# Fitting a nanobody to chorismate mutase

An isoleucine on a helix of a Clostridiaceae chorismate mutase sits where the CDR1 and CDR3 loops of a designed nanobody meet. Around it lies a binding site that mixes hydrophobic side chains with threonines and glutamates.

Target sequence: MYSIRGAITVERDTKEEVFTATTELFEKIVEENNLNIKDVFTIIFTATKDIKSAYPAEALRNIGLKHISYMCMQEMDVENSLNKCIRILVLVNGDKRQSEVKNVYLREAINLRPELNEGI

Starting nanobody: QVQLVESGGGLVQAGGSLRLSCAASGSIGNILEMGWYRQAPGKERELVAAINSVGRTNYADSVKGRFTISRDNAKNTVYLQMNSLKPEDTAVYYCNFKLWVVRDNRVGKASYWGKGTPVTVSS

Co-folded model of the target and the binder:
Amino acid sequence: MYSIRGAITVERDTKEEVFTATTELFEKIVEENNLNIKDVFTIIFTATKDIKSAYPAEALRNIGLKHISYMCMQEMDVENSLNKCIRILVLVNGDKRQSEVKNVYLREAINLRPELNEGI
Amino acid sequence: QVQLVESGGGLVQAGGSLRLSCAASGSIGNILEMGWYRQAPGKERELVAAINSVGRTNYADSVKGRFTISRDNAKNTVYLQMNSLKPEDTAVYYCNFKLWVVRDNRVGKASYWGKGTPVTVSS
Repeated sequence: MYSIRGAITVERDTKEEVFTATTELFEKIVEENNLNIKDVFTIIFTATKDIKSAYPAEALRNIGLKHISYMCMQEMDVENSLNKCIRILVLVNGDKRQSEVKNVYLREAINLRPELNEGI
Repeated sequence: QVQLVESGGGLVQAGGSLRLSCAASGSIGNILEMGWYRQAPGKERELVAAINSVGRTNYADSVKGRFTISRDNAKNTVYLQMNSLKPEDTAVYYCNFKLWVVRDNRVGKASYWGKGTPVTVSS
């Protein structure tokens, strides 16, 4: 079992922008890690408090990903942190090591890349 | 399966106006882009106008200022308002939706086309 992290931002808090951003982020995670979607069993989202228009998980249910367990949570309100940000944690059945996963940071979230901050 | 139904085509005099509509039915996922293309006899199909999921528009140079693309997300419908029509606008107009889809346990993109609606602009 392994996990993949990612993040993306929206310009405006609208349902359409939340769904587009979430789906773009997940598609890139699938592509970069060569995932078989049937092996994804849990996805945890956080969103900053300035995102109120929709649950990110609804975007993935809308394209038919109904076998996955979803949780949507509010992101910690840390001073000077990135605004309008959606983060994702993807849990996958498989034998890949955490050092081999490719985390994905898009748009304004590019500054959250592990090599810049944490190394995981 | 997604089905696209176009309406609003027909015969109009030069300088006139038409409004095209295209409604999507079936299981619609997240829409990437909606648009209008046209094909005149003996020519290749060309982009007329497109609108993406965040409302950004793209127009062919030949229609800028005369045509306006818009959408109604609640109805999964895209519109093309065509003003100041010219005989060279005569073509079959095709609606196009680009969607996110799940295929073969992967996330991908799919393009769906309407059957087309003829527009004739007489001089």

All structures here are computer models, and every effect on binding is predicted from them rather than measured. Numbering runs sequentially along each chain, without an antibody scheme. Each mutant is built from and compared with the current lead, the best design so far.

## CDR3 and the hydrophobic patch

R106T is predicted to be damaging. The nanobody's R106, in CDR3, lies against target V30 and hydrogen-bonds to target N34. Threonine may be too short to do both, although the mutant has no reliable pose in which to check.

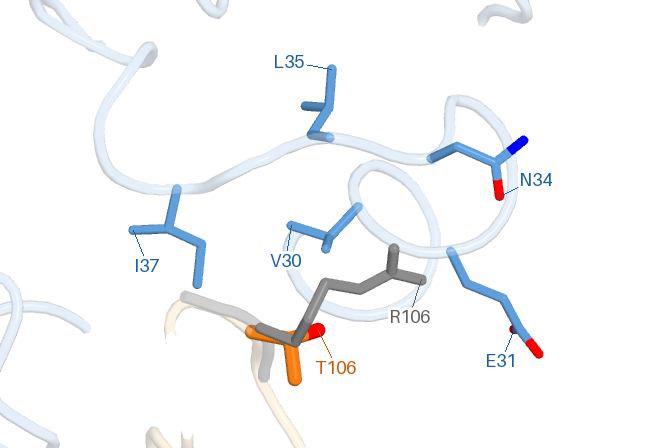
R106T near target V30, N34 and L35, with the old side chain in gray, the new one in orange and target residues in blue. Each close-up shows one of several predicted models, with close polar atoms joined by dashes; only those that persist from model to model count as bonds in the text.

V102N is also expected to give a weaker binder. Nanobody V102 rests on target I63 and L65, and with asparagine the complex becomes uncertain. A polar amide probably gains too little from these greasy neighbors to make up for shedding its water.

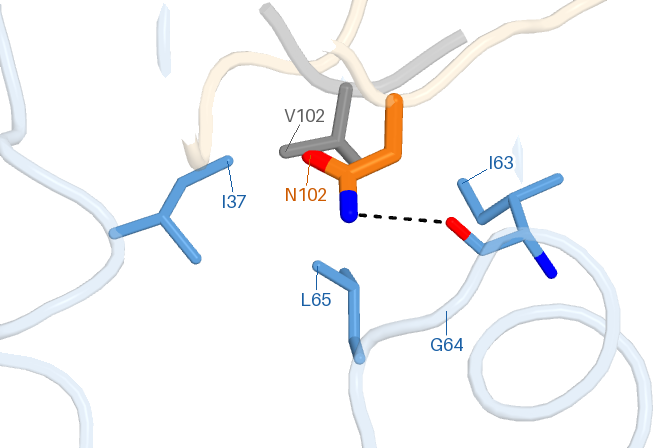
V102N beside target I37, I63 and L65.

V54Y/R106D/V107I is predicted to be severely damaging. In the lead, nanobody V54 touches target E17, while nanobody V107 nestles against target F26, E27 and I63. The mutant enlarges both valines and replaces R106 with a short acid near an already acidic helix. Crowding and repulsion are plausible, but no clear pose emerges and the effects cannot be separated.

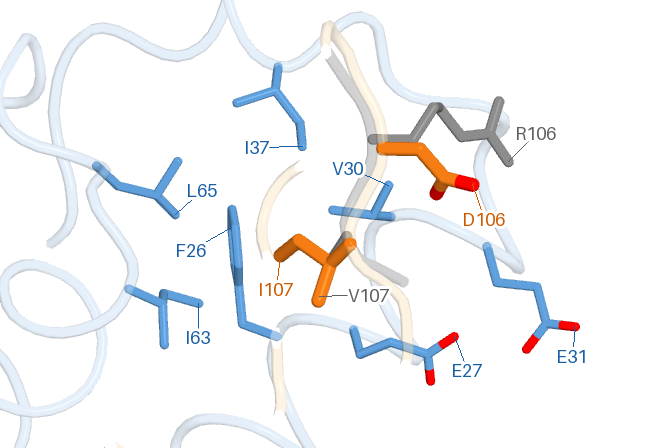
V107I and R106D with target F26, E27, V30 and I63.

## Along the threonine and glutamate helix

N30Y/S53N/R106L is expected to bind far more weakly, so the starting design remains the lead. All three original residues make hydrogen bonds: N30 in CDR1 to target T23 and the A59 backbone, S53 in CDR2 to target T20, and R106 to target N34. The mutant cannot be placed with confidence, perhaps because leucine has no polar tip and the other replacements need more room.

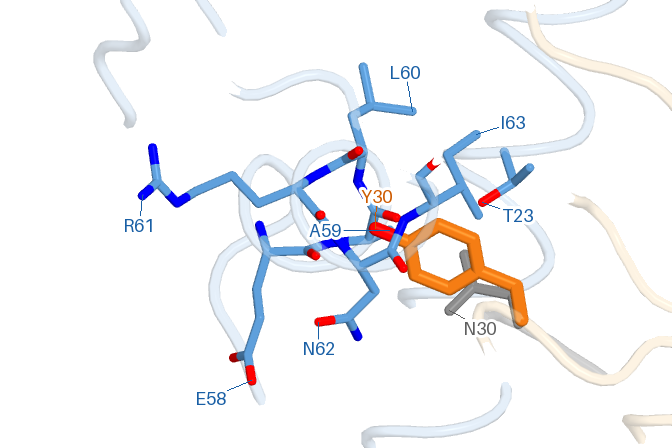
N30Y laid onto the earlier design's pose, near target T23, A59 and I63.

W100F/K109R is predicted to be strongly advantageous and becomes the current lead. Nanobody W100 lies across target T23, E24 and E27; the smaller phenylalanine keeps those contacts and adds T20. Nanobody K109 has no steady partner, whereas arginine forms a salt bridge with target E27. A better-seated ring and a new charge pair could each help, but neither is tested alone.

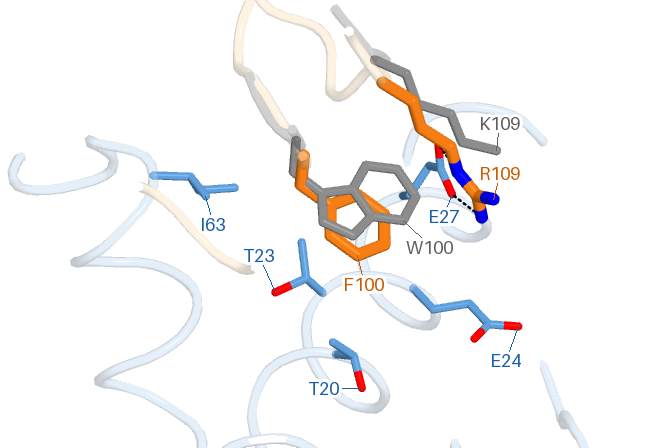
W100F and K109R with target T20, T23, E24 and E27.

F100K gives a much weaker predicted binder, with no dependable pose. Lysine might seem a natural partner for target E24 and E27. However, threonines and the stems of glutamates also offer carbon surface, which a flat ring probably covers better than a flexible, charged chain.

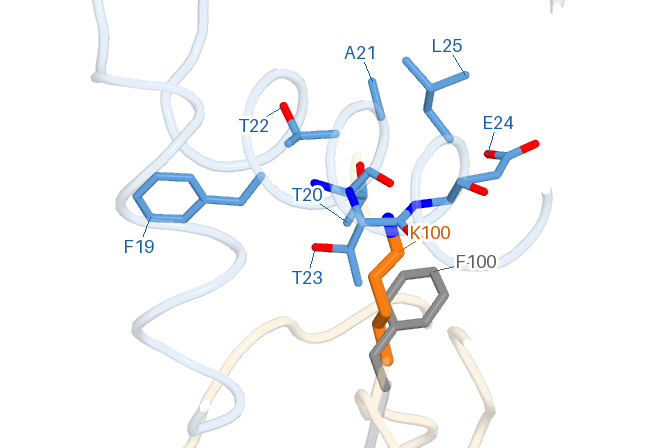
F100K laid onto the earlier design's pose, beside target T20, T23 and E24.

F100R/N105Y is likewise predicted to be very damaging. Besides removing the ring, it alters nanobody N105, which touches target N36 and K38 and pairs backbone to backbone with target I37. The new contacts are unresolved. Losing the ring may be explanation enough, leaving tyrosine's effect unknown.

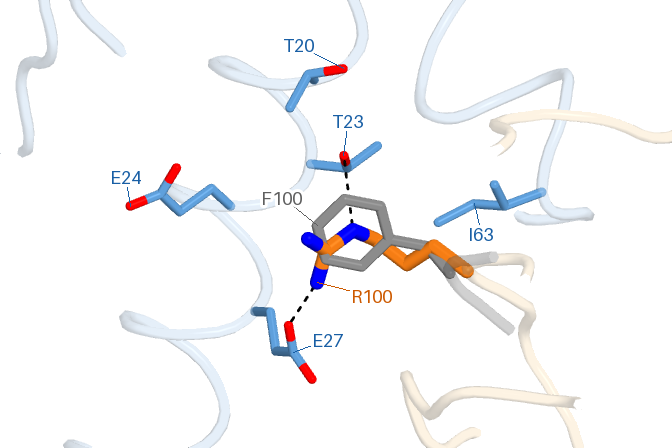
F100R among target T20, T23, E24 and E27.

## The target's loops and nearby helices

V54S is expected to be a stronger binder and is carried forward. Like valine, serine at this CDR2 position touches target E17 and makes a backbone hydrogen bond with target R12, while its neighbor S53 gains contact with target E16. A small polar residue may suit this charged edge better, or may let the loop settle closer.

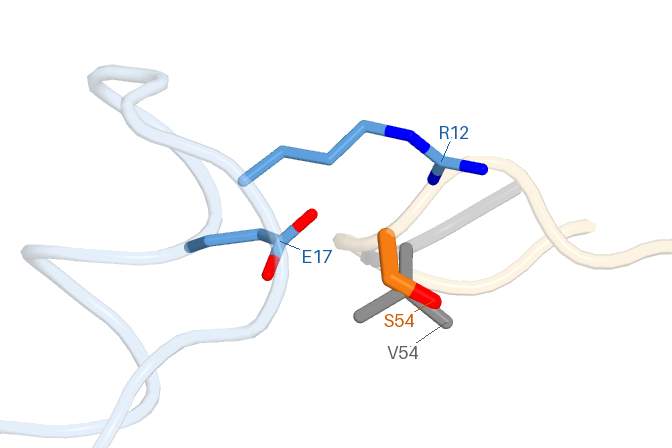
V54S next to target R12 and E17.

For I28S/V107S/R109K, the prediction is a large loss of binding. Nanobody I28 only grazes target N62, but V107 sits on the patch around target F26 and I63, and R109 supplies the bridge to target E27. The mutant finds no convincing placement. Putting a hydroxyl on that patch and returning to lysine are the likelier causes.

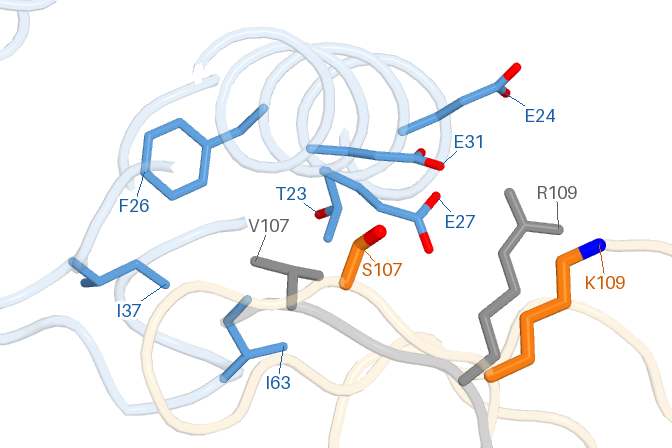
V107S and R109K laid onto the earlier design's pose, near target F26, E27 and I63.

N105D/R106H/G108Y is predicted to be damaging. Aspartate keeps the backbone pairing with target I37 and adds hydrogen bonds to that loop, plus a salt bridge to target K38. Histidine, however, retains contact with target V30 while losing the bond to N34. Tyrosine finds no steady partner where glycine brushed target E27. Attractive new contacts at one position do not guarantee a better design overall.

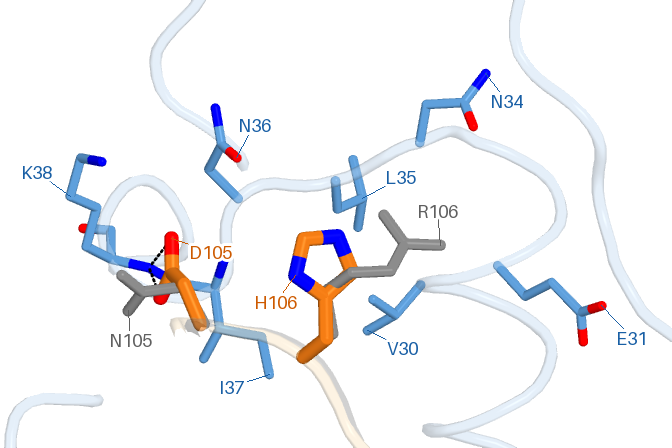
N105D and R106H with target V30, N34, I37 and K38.

V102Y/N105W/V107K is expected to be a far weaker binder, and its position on the target is unclear. Both original valines touch target I63, and N105 lies along the target's N36 and I37. Bulky rings and a charge probably fit poorly into this close-packed region, though no single substitution can be blamed.

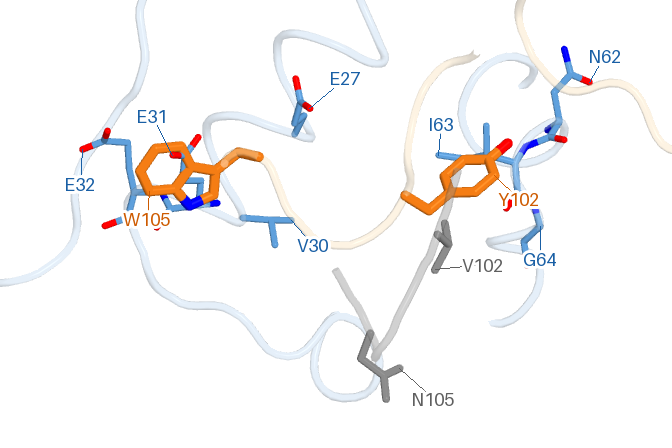
N105W and V102Y laid onto the earlier design's pose, with target E27, V30, N62 and I63.

N30V/S54K/R106K is predicted to be advantageous and takes over as the current lead. Nanobody position 30 gives up hydrogen bonds to target T23, N62 and the A59 backbone, and its valine instead sits against target F19, T20, A59 and I63, a largely hydrophobic group.

Nanobody K54 keeps serine's contacts and adds a salt bridge to target E11, despite approaching the like charge of target R107. Nanobody K106 preserves arginine's contacts with target V30 and N34 and also bonds to the target's L35 backbone. Any of these changes could contribute to the gain.

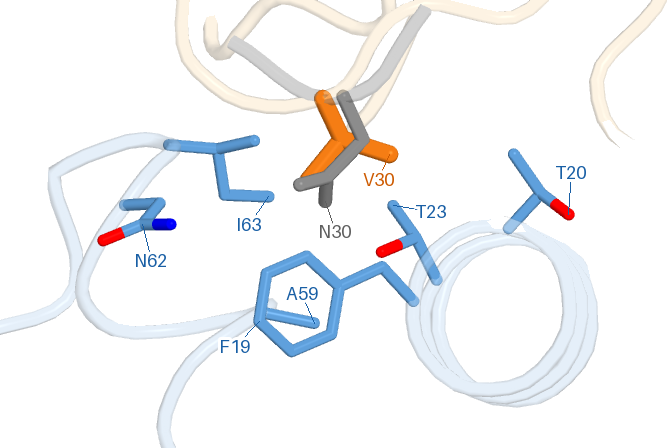
N30V surrounded by target F19, T20, T23, A59 and I63.

## Around target T20 and across the interface

I31L/S53L/N105T is predicted to be highly damaging, although the contacts change little. Nanobody position 31 still only skims target T20. Leucine at 53 keeps its packing but cannot make serine's hydrogen bond to T20, and threonine at 105 holds the backbone pairing while losing target K38. Elsewhere, nanobody V30 loses contact with target T20, and R109 gains packing against target E27. The missing hydrogen bond may matter, but the contacts do not fully explain so large a drop.

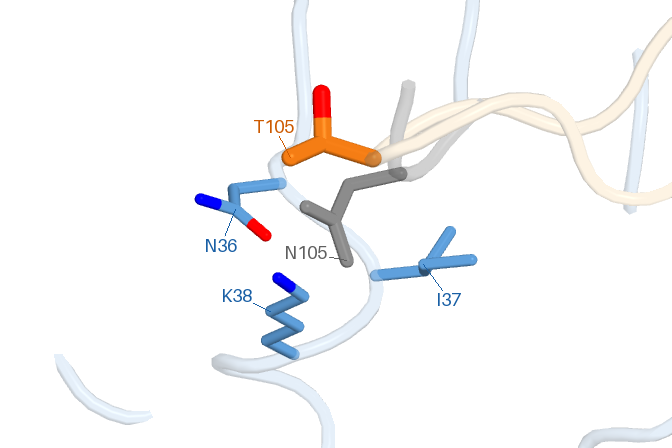
N105T beside target N36, I37 and K38.

F100R on its own is expected to give a much weaker binder. Arginine hydrogen-bonds to target T23 and the T20 backbone and forms a salt bridge with E27, but it lacks the ring's packing against T20 and E27. Nanobody V30 and V102 pick up contacts, while K106 slips off target V30. Together with F100K, this suggests that polar bonds cannot replace an aromatic face here.

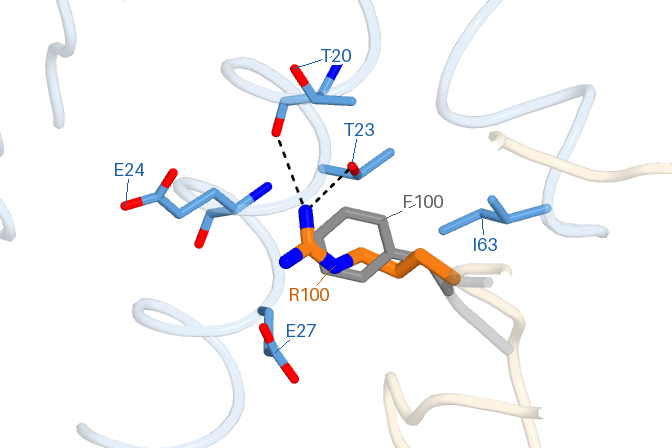
F100R with target T20, T23, E24, E27 and I63.

I31T/K54H/V107A is predicted to weaken binding sharply and yields no trustworthy pose. Nanobody I31 has little contact to lose. Histidine is shorter than lysine and mostly neutral, so it probably forfeits the bridge to target E11, while alanine would cover less of target F26 and I63 than valine does. Their shares of the loss are unknown.

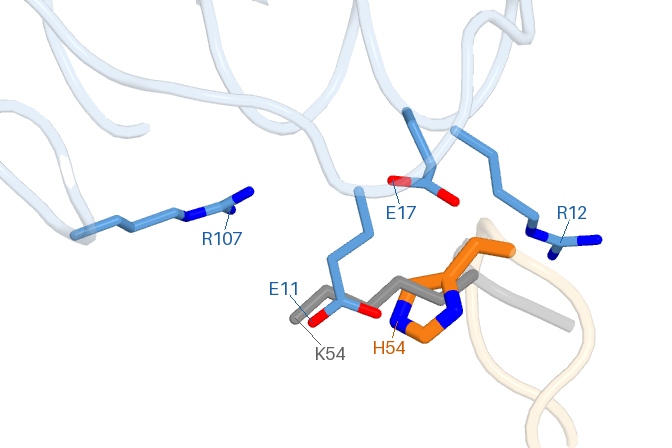
K54H laid onto the earlier design's pose, near target E11, R12, E17 and R107.

## What this surface asks of a binder

The best design overall carries N30V/V54K/W100F/R106K/K109R relative to the start. It has a confidently modelled interface and is expected to be a much stronger binder.

Final sequence: QVQLVESGGGLVQAGGSLRLSCAASGSIGVILEMGWYRQAPGKERELVAAINSKGRTNYADSVKGRFTISRDNAKNTVYLQMNSLKPEDTAVYYCNFKLFVVRDNKVGRASYWGKGTPVTVSS

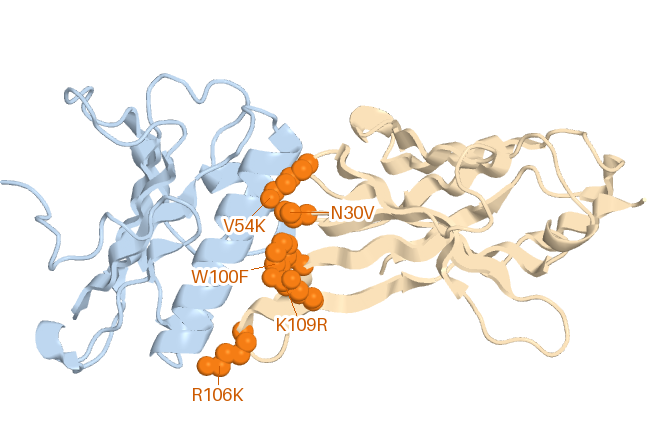
The whole final complex, with the target in pale blue, the nanobody in pale orange and side chains that differ from the start as orange spheres.

The predictions favor a hydrophobic center on the nanobody: phenylalanine at 100 across the target helix from T20 to E27, and compact valines at 30, 102 and 107 around target I63. At the rim they favor long, positive side chains, with K54 and R56 facing target E11, R109 facing target E27, and lysine or arginine at 106 reaching target N34. The nanobody's smaller polar residues S53, N73 and N105 supply hydrogen bonds to target T20, E16 and I37 respectively, the last through the backbone.

Single substitutions argue against a positive charge at 100, a polar amide at 102 and a short side chain at 106. Combined substitutions suggest, less firmly, leaving S53, N105 and V107 alone. Acidic as this site is, the predictions favor adding positive charge around the hydrophobic center while keeping the center itself intact.